# Designing a minibinder for an HPr domain-containing protein

The target is an HPr domain-containing protein from Planctomycetota.

Target sequence: MATTVEREVTVESPNGLHARPSHAVVALVTGFEAQVQLELNGRVADARSILGVMTLGAGKGDVIRVRADGPDAAAAVEGLAALFASAFGEAG

Starting binder: SARSAYLIAVYNRPKREIEDALERAIARAESGEATEEVLAQIRLVRAILKDFTDYGKEFMAQQ

Here is the predicted structure of the unmutated complex.
């Protein structure tokens, strides 16, 4: 059944959500059924939209609210949280 | 194939999204809506497309 999960994540990547980390977000979410939104400073992006994610203006240290709705929402959020925590594999 | 469908979903479609946004912004400028805001949007989306395409060359080479 559909589930709503919300979580805050921090951008740890030194150059923020540039193309590499933004693509990783989109690629991850593409594997889930849940609809996922990222919110920063009142701006909301669909996590499947590469343009939306890249234009959030998220820099290192910014806190993003993740909201997922769907049958696999918890798994999607957990995957995103791990991805953000890893700094997308980019050295700090 | 499953690999091809994956690459379409995670690379080709996102790239198309950026390209479509650029085409729309250029069309707005050409229709007489060439305000500084529209021109700035064109510059931004072009920069995003370049950043994504440069990364995409590395991504696709690893697939």
């Amino acid at each position: 059944m559909a589930t709503t999960v919300e979580r805050e994540v921090t951008v740890e990547s030194p150059n923020g959500l540039h193309a590499r980390p933004s693509h990783a977000v989109v690629a991850l979410v593409t594997g889930f059924e849940a609809q996922v939104q990222l919110e920063l400073n009142g701006r909301v992006a669909d996590a499947r939209s590469i343009l939306g994610v890249m234009t959030l203006g998220a820099g290192k240290g910014d806190v993003i609210r993740v909201r997922a709705d769907g049958p696999d929402a918890a798994a999607a959020v957990e995957g995103l949280a791990a991805l953000f925590a890893s700094a997308f594999g980019e050295a700090g | 194939s499953a690999r091809s469908a994956y690459l379409i979903a995670v690379y080709n479609r996102p790239k198309r999204e950026i390209e479509d946004a650029l085409e729309r912004a250029i069309a707005r400028a050409e229709s007489g809506e060439a305000t500084e805001e529209v021109l700035a949007q064109i510059r931004l989306v072009r920069a995003i497309l370049k950043d994504f395409t440069d990364y995409g060359k590395e991504f696709m080479a690893q697939q």

All structures and outcomes here are computed predictions, not experimental measurements.

## Round 1: F52Y

Problem: Phe52, on the binder's second helix, packs against the target's His23 and Ile50. What does F52Y do to predicted binding strength?

Solution: Predicted binding strength increases, and this variant becomes the baseline. Tyr52 keeps Ile50 and trades His23 for the target's Ala19, while binder Val10 now packs against His23. The added hydroxyl may favor a ring position that fits better.

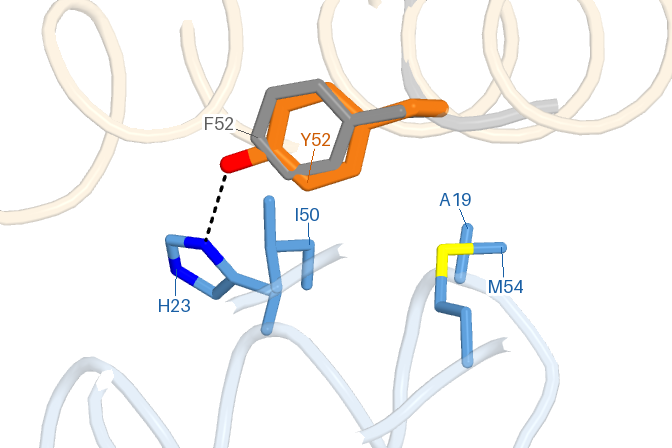
F52Y near the target's Ala19, His23, Ile50 and Met54, with the old side chain gray, the new one orange and target residues blue. Throughout, dashed lines are the polar contacts of just the one model drawn; some don't hold up in repeat predictions, and the text doesn't count them.

## Round 2: V45Y

Problem: Val45, on the binder's second helix, has no steady contact with the target. Is V45Y predicted to be better, worse or a tie?

Solution: A tie, so Val45 stays. The tyrosine reaches the target's Leu51, but that extra contact apparently adds little.

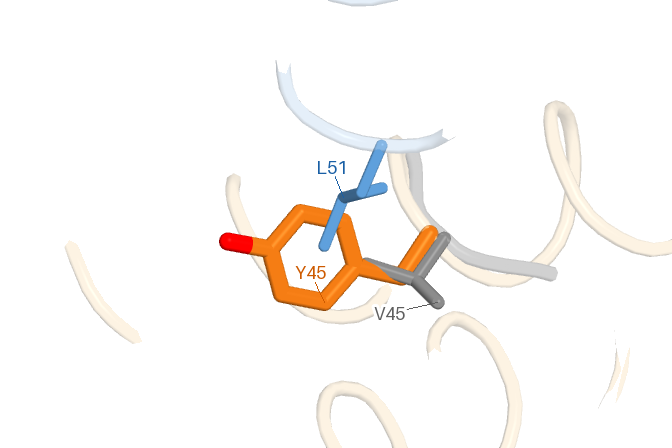
V45Y beside the target's Leu51.

## Round 3: K50A

Problem: The binder's Lys50, in the second helix, makes no lasting target contact. Would K50A make the modelled complex more or less stable?

Solution: Far less stable, and it is dropped. The variant has no reliable placement on the target. Contacts do not explain this; the lysine may matter to the binder's own structure or charge balance.

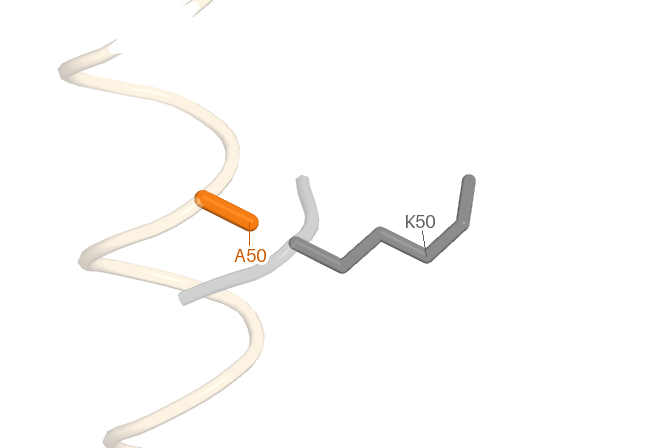
K50A laid onto the earlier design's pose, with no target residue close enough to draw.

## Round 4: Y11W

Problem: Tyr11, on the binder's first helix, does not consistently touch the target. How does Y11W affect predicted binding strength?

Solution: Predicted binding strength falls sharply, so Tyr11 stays. Trp11 only grazes the target's His23, which gains contact with binder Tyr52 and loses it with Val10. The larger ring may disturb the packing nearby.

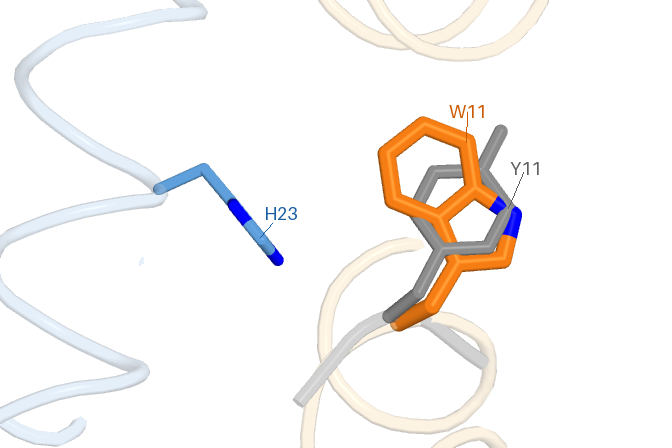
Y11W beside the target's His23.

## Round 5: Y52A

Problem: The binder's Tyr52 rests against the target's Ala19 and Ile50. Does the prediction rate Y52A as better, worse or a tie?

Solution: Far worse, and the tyrosine is kept. No convincing binding arrangement emerges. Alanine presumably leaves a hole in the middle of the interface that either aromatic ring could fill.

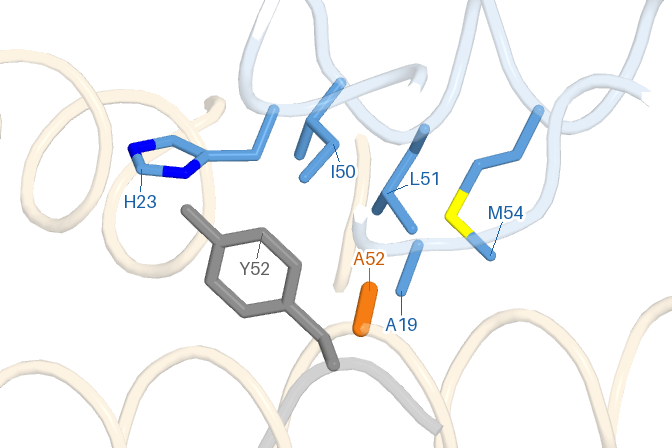
Y52A among the target's Ala19, His23, Ile50, Leu51 and Met54.

## Round 6: I48M

Problem: Ile48, on the binder's second helix, packs against the target's Leu51 and Met54. With I48M, is the predicted complex more or less stable?

Solution: Less stable, so Ile48 remains. Met48 keeps Met54 but exchanges Leu51 for the target's Thr55. Binder Asp51 also loses its packing with Met54, and Tyr55 with the target's Ala19. A compact, branched side chain seems to seat this helix better than a flexible one.

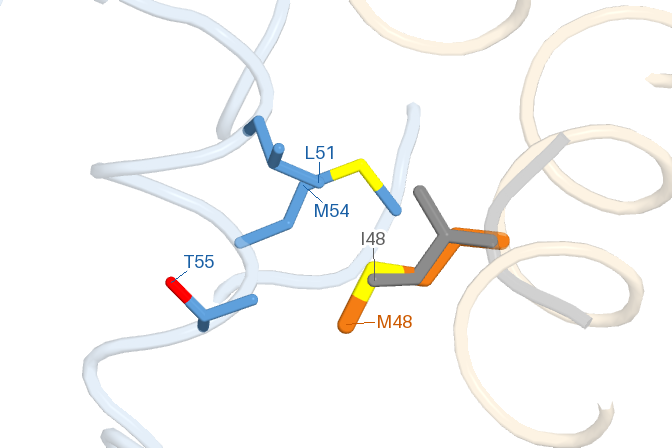
I48M with the target's Leu51, Met54 and Thr55.

## Round 7: L44E

Problem: Leu44, on the binder's second helix, just brushes the target's Thr55. What is the impact of L44E on expected binding strength?

Solution: Expected binding strength decreases greatly, and Leu44 stays. The model cannot place the variant with confidence. So light a contact hardly accounts for this; the charge may disrupt hydrophobic packing within the binder or at the interface's edge.

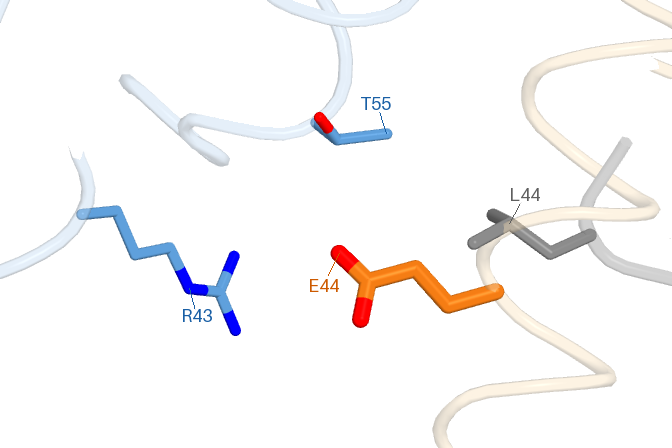
L44E near the target's Arg43 and Thr55.

## Round 8: I18V, Y52F and F59Y

Problem: The binder's Ile18, in the first helix, touches the target's Ile50. In the second helix, Tyr52 touches Ala19 and Ile50, and Phe59 touches His23. Are I18V, Y52F and F59Y together predicted to be better, worse or a tie?

Solution: Far worse, and none is adopted. Val18 only skims the target's Ile50 and Leu51, Phe52 returns to His23 and Ile50, and Tyr59 keeps His23. Binder Val10 loses its His23 packing, while Glu17 loses its Ile50 packing and a hydrogen bond to the Leu51 backbone. Reversing round 1 probably contributes, but the blame cannot be divided.

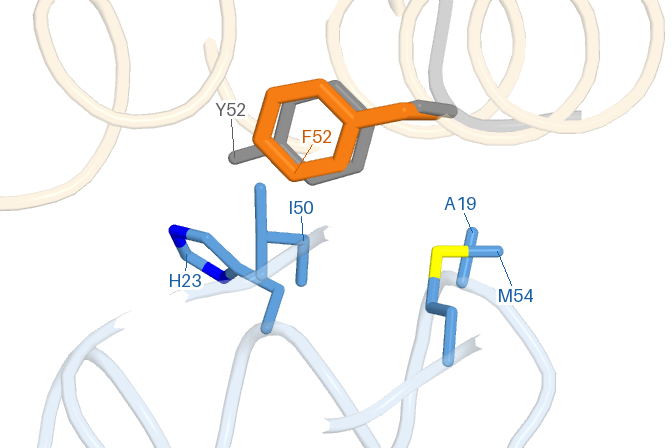
Y52F with the target's Ala19, His23, Ile50 and Met54.

## Round 9: Y6W

Problem: Tyr6, early in the binder's first helix, lightly touches the target's Ala27. Would Y6W leave the computed complex more or less stable?

Solution: Less stable, so Tyr6 is retained. Trp6 finds no steady contact. Binder Tyr55 gains a hydrogen bond to the target's His23, but Glu17 loses one to the Leu51 backbone. The bulkier ring may shift the first helix slightly.

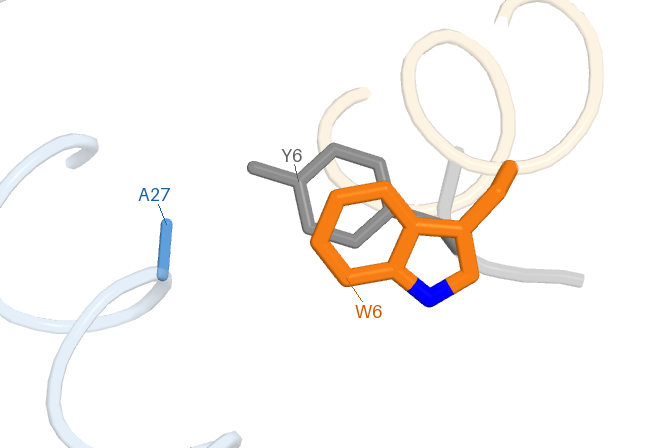
Y6W beside the target's Ala27.

## Round 10: V10Y, I18Y and I48W

Problem: The binder's Val10, in the first helix, packs against the target's His23, Ala27 and Thr30, and its backbone hydrogen-bonds to His23. Binder Ile18 touches Ile50, and Ile48 touches Leu51 and Met54. How do V10Y, I18Y and I48W together change predicted binding strength?

Solution: Predicted binding strength drops steeply, and the baseline stands. No dependable pose is found. Three large rings probably overcrowd surfaces that fit smaller side chains, though no single substitution can be held responsible.

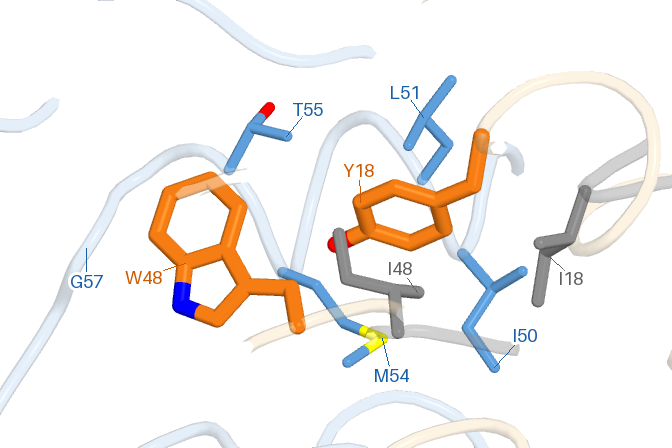
I48W and I18Y with the target's Ile50, Leu51, Met54, Thr55 and Gly57.

## Round 11: E17I

Problem: Glu17, on the binder's first helix, hydrogen-bonds to the target's Ser49 and the backbone of Ile50 and Leu51, and packs against all three. Is the forecast for E17I better, worse or a tie?

Solution: Far worse, so Glu17 stays. Ile17 has no steady target contact, and a new hydrogen bond from binder Tyr55 to the target's His23 does not compensate. The carboxylate likely caps exposed backbone NH groups at the start of a target helix, which isoleucine cannot do.

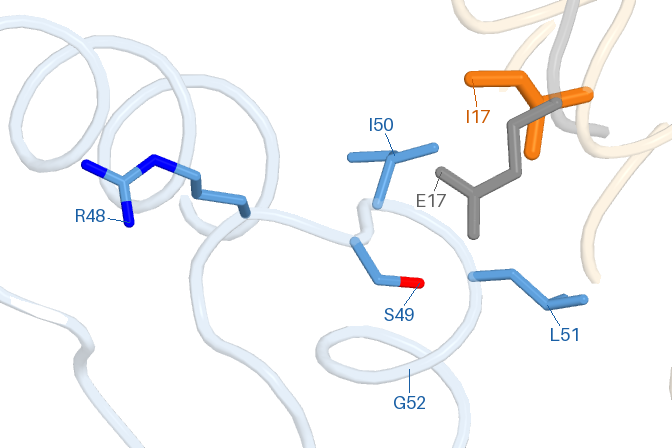
E17I near the target's Arg48, Ser49, Ile50, Leu51 and Gly52.

## Round 12: V10I, V45Y and Y55F

Problem: The binder's Val10 contacts the target's His23, Ala27 and Thr30, and Val45 has no steady partner. Binder Tyr55, in the second helix, packs against Ala19, Arg20 and His23. Would V10I, V45Y and Y55F make the modelled complex more or less stable?

Solution: More stable, and all three enter the baseline. Ile10 and Phe55 keep their predecessors' contacts, including the backbone hydrogen bond from position 10 to His23, while Tyr45 adds the target's Leu51. Since V45Y alone tied, the gain may come from snugger hydrophobic packing at 10 or 55, or from the combination.

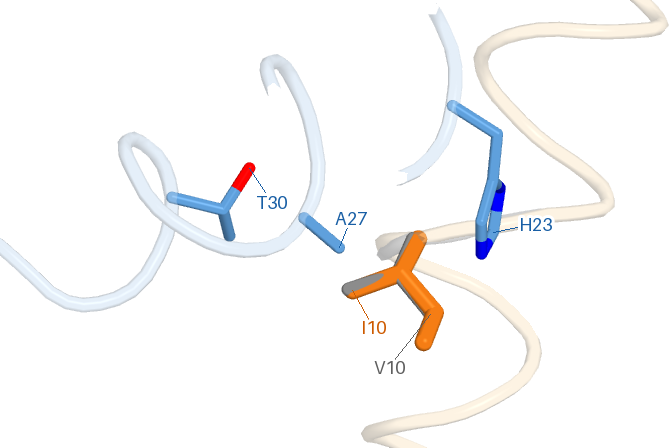
V10I with the target's His23, Ala27 and Thr30.

## Round 13: Y11W

Problem: In this baseline, the binder's Tyr11 grazes the target's His23. What does Y11W now do to predicted binding strength?

Solution: Predicted binding strength again falls sharply, and Tyr11 is kept. Trp11 also just grazes His23, while binder Ile10 loses its hydrogen bond to His23 and its packing with His23 and Ala27. In both backgrounds, tryptophan seems to unsettle its neighbor.

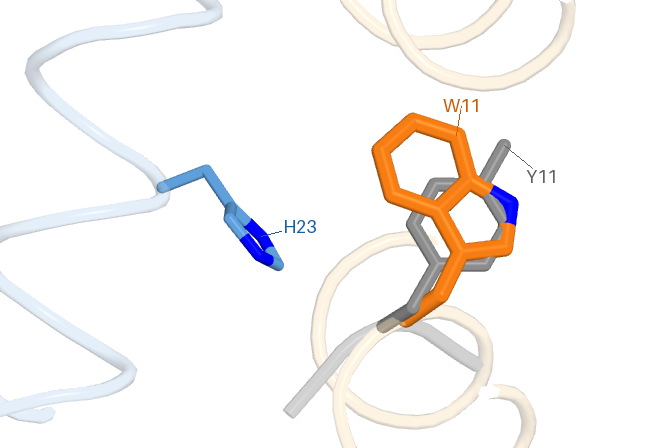
Y11W next to the target's His23.

## Round 14: I10W

Problem: The binder's Ile10 packs against the target's His23, Ala27 and Thr30, with a backbone hydrogen bond to His23. Is I10W predicted to be better, worse or a tie?

Solution: Far worse, so Ile10 remains. Trp10 keeps only Ala27 and Thr30. Binder Phe59 loses the target's His23, and Tyr52 swaps a hydrogen bond to it for packing, while Ile48 gains Thr55. Tryptophan is probably too large for a site that accepts valine and isoleucine.

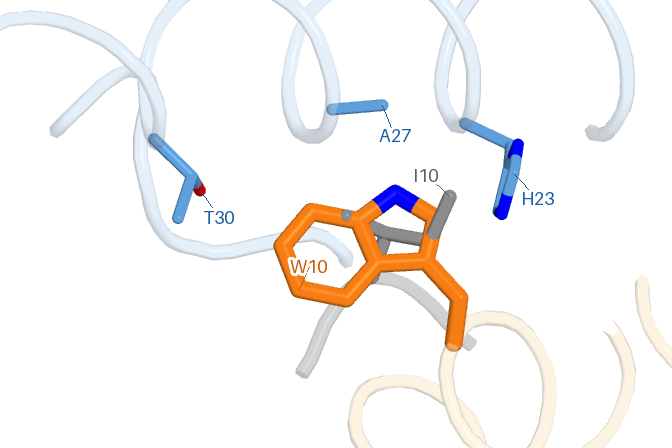
I10W with the target's His23, Ala27 and Thr30.

## Round 15: P14L

Problem: Pro14, within the binder's first helix, packs against the target's Ile50. With P14L, is the predicted complex more or less stable?

Solution: About equally stable, so the baseline is unchanged. Leu14 keeps Ile50 and adds the target's Val26, and binder Tyr52 now packs against His23. Binder Ile10, however, loses its contacts with His23 and Thr30. The gains and losses may cancel.

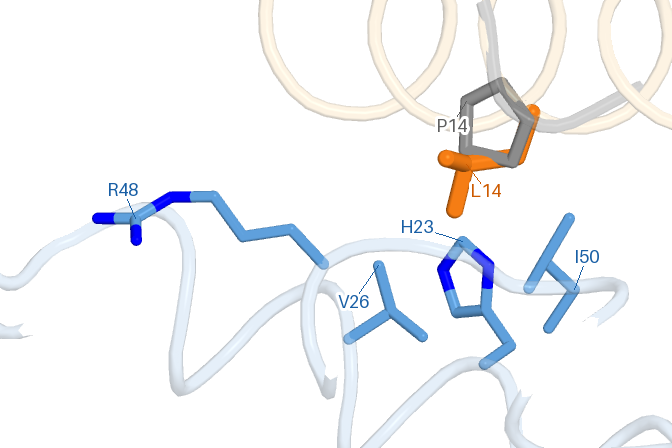
P14L among the target's His23, Val26, Arg48 and Ile50.

## Round 16: F59Y

Problem: The binder's Phe59 lies against the target's His23. How does F59Y alone affect expected binding strength?

Solution: Expected binding strength is essentially unaffected, and Phe59 stays. Tyr59 keeps the contact, although binder Ile10 loses its packing and hydrogen bond with His23. Either ring appears to serve, suggesting that F59Y was not the main trouble in round 8.

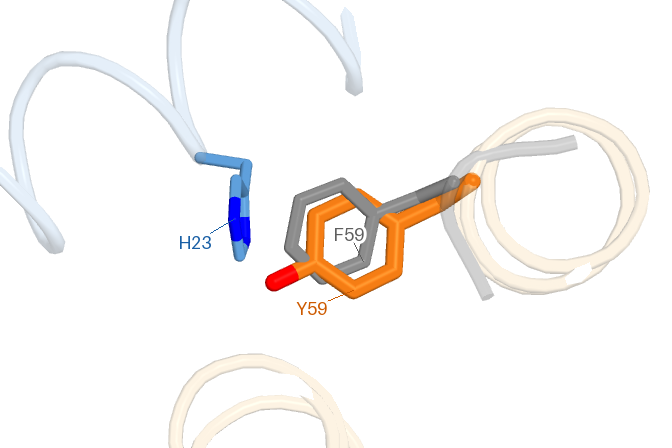
F59Y beside the target's His23.

## Round 17: P14G

Problem: The binder's Pro14 still rests on the target's Ile50. Does the prediction make P14G better, worse or a tie?

Solution: Better, and Gly14 joins the baseline. It scarcely touches Ile50, but binder Tyr6 now packs against the target's Ala27 and hydrogen-bonds to the backbone of Ala27 and Gly31. Binder Ile10 and Tyr52 lose their hydrogen bonds to His23. Because leucine only tied, removing proline seems insufficient; glycine's small size or flexibility may let the helix settle closer.

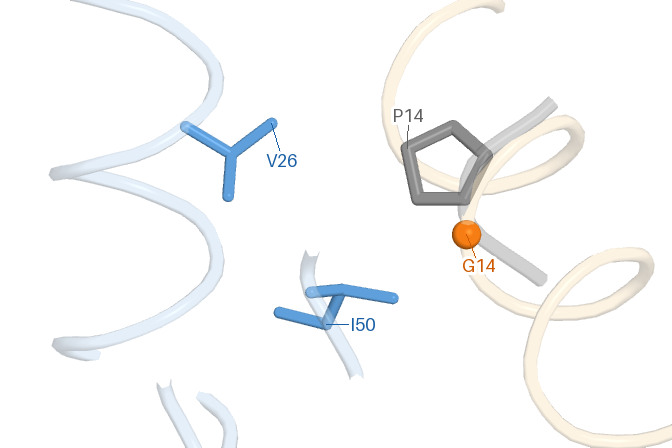
P14G near the target's Val26 and Ile50.

## Round 18: F55W

Problem: The binder's Phe55 packs against the target's Ala19, Arg20 and His23. Would F55W make the computed complex more or less stable?

Solution: About equally stable, so Phe55 is kept. Trp55 touches the same three residues, while binder Asp51 loses its packing and hydrogen bond with Ala19. The site seems to have room for a larger ring without rewarding it.

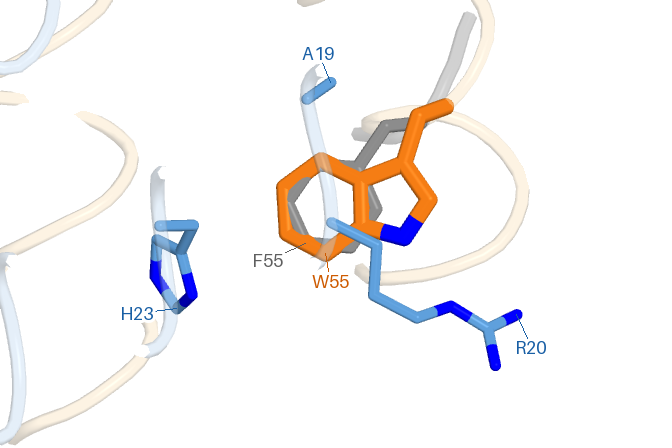
F55W with the target's Ala19, Arg20 and His23.

## Round 19: Y6E, I10Y and E17T

Problem: The binder's Tyr6 contacts the target's Ala27 and Gly31, and Ile10 packs against His23, Val26, Ala27 and Thr30. Binder Glu17 hydrogen-bonds to Ser49, Ile50 and Leu51. What do Y6E, I10Y and E17T together do to predicted binding strength?

Solution: Predicted binding strength decreases greatly, and the baseline holds. Glu6 has no steady contact, Tyr10 keeps only Ala27 and Thr30, and Thr17 merely brushes Ile50 and Leu51. Three first-helix anchors appear to weaken at once, so their separate costs are unknown.

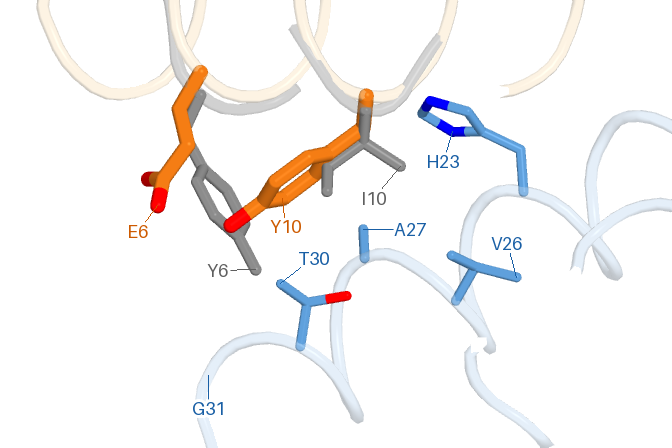
I10Y and Y6E with the target's His23, Val26, Ala27, Thr30 and Gly31.

## What this target wants from a binder

The best design comes from round 17 and carries V10I, P14G, V45Y, F52Y and Y55F. It is predicted to bind far better than the starting binder, with a confidently modelled interface.

Final binder: SARSAYLIAIYNRGKREIEDALERAIARAESGEATEEVLAQIRLYRAILKDYTDFGKEFMAQQ

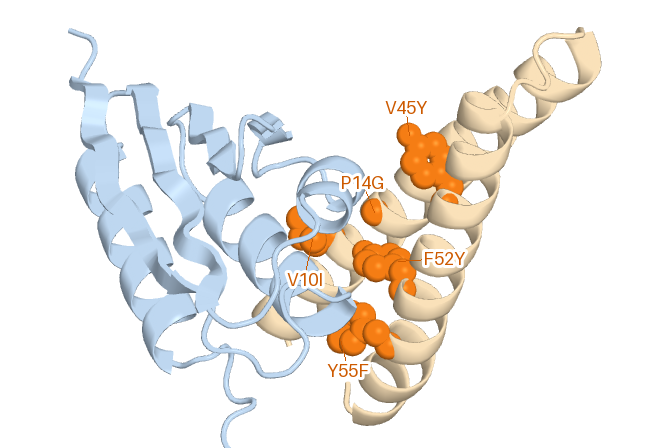
The final complex, with the target pale blue, the binder pale orange and side chains that differ from the start as orange spheres.

On the binder's first helix, the predictions favor glutamate at 17, hydrogen-bonding to the target's Ser49 and the Ile50 and Leu51 backbone. They also favor a modest branched side chain at 10 against His23, Val26, Ala27 and Thr30, tyrosine at 6 reaching Ala27 and Gly31, and glycine at 14. Binder Leu7 and Ile18 add contacts with His23 and Ile50, respectively.

On the second helix, they favor isoleucine at 48 against the target's Leu51, Met54 and Thr55, and tyrosine at 52 against Ala19 and Ile50. Aromatic rings suit 55 and 59 beside His23, with some freedom in which ring, while binder Tyr45 adds little alone. Binder Asp51 hydrogen-bonds to the target's Ala19 backbone and Glu58 forms a salt bridge with Arg20, though neither position was varied.

The predictions argue against tryptophan at binder positions 6, 10 and 11, methionine at 48, and losing the ring at 52 or the carboxylate at 17. They also favor keeping the binder's Leu44 and Lys50, whose replacement is costly even though they have little or no contact with the target.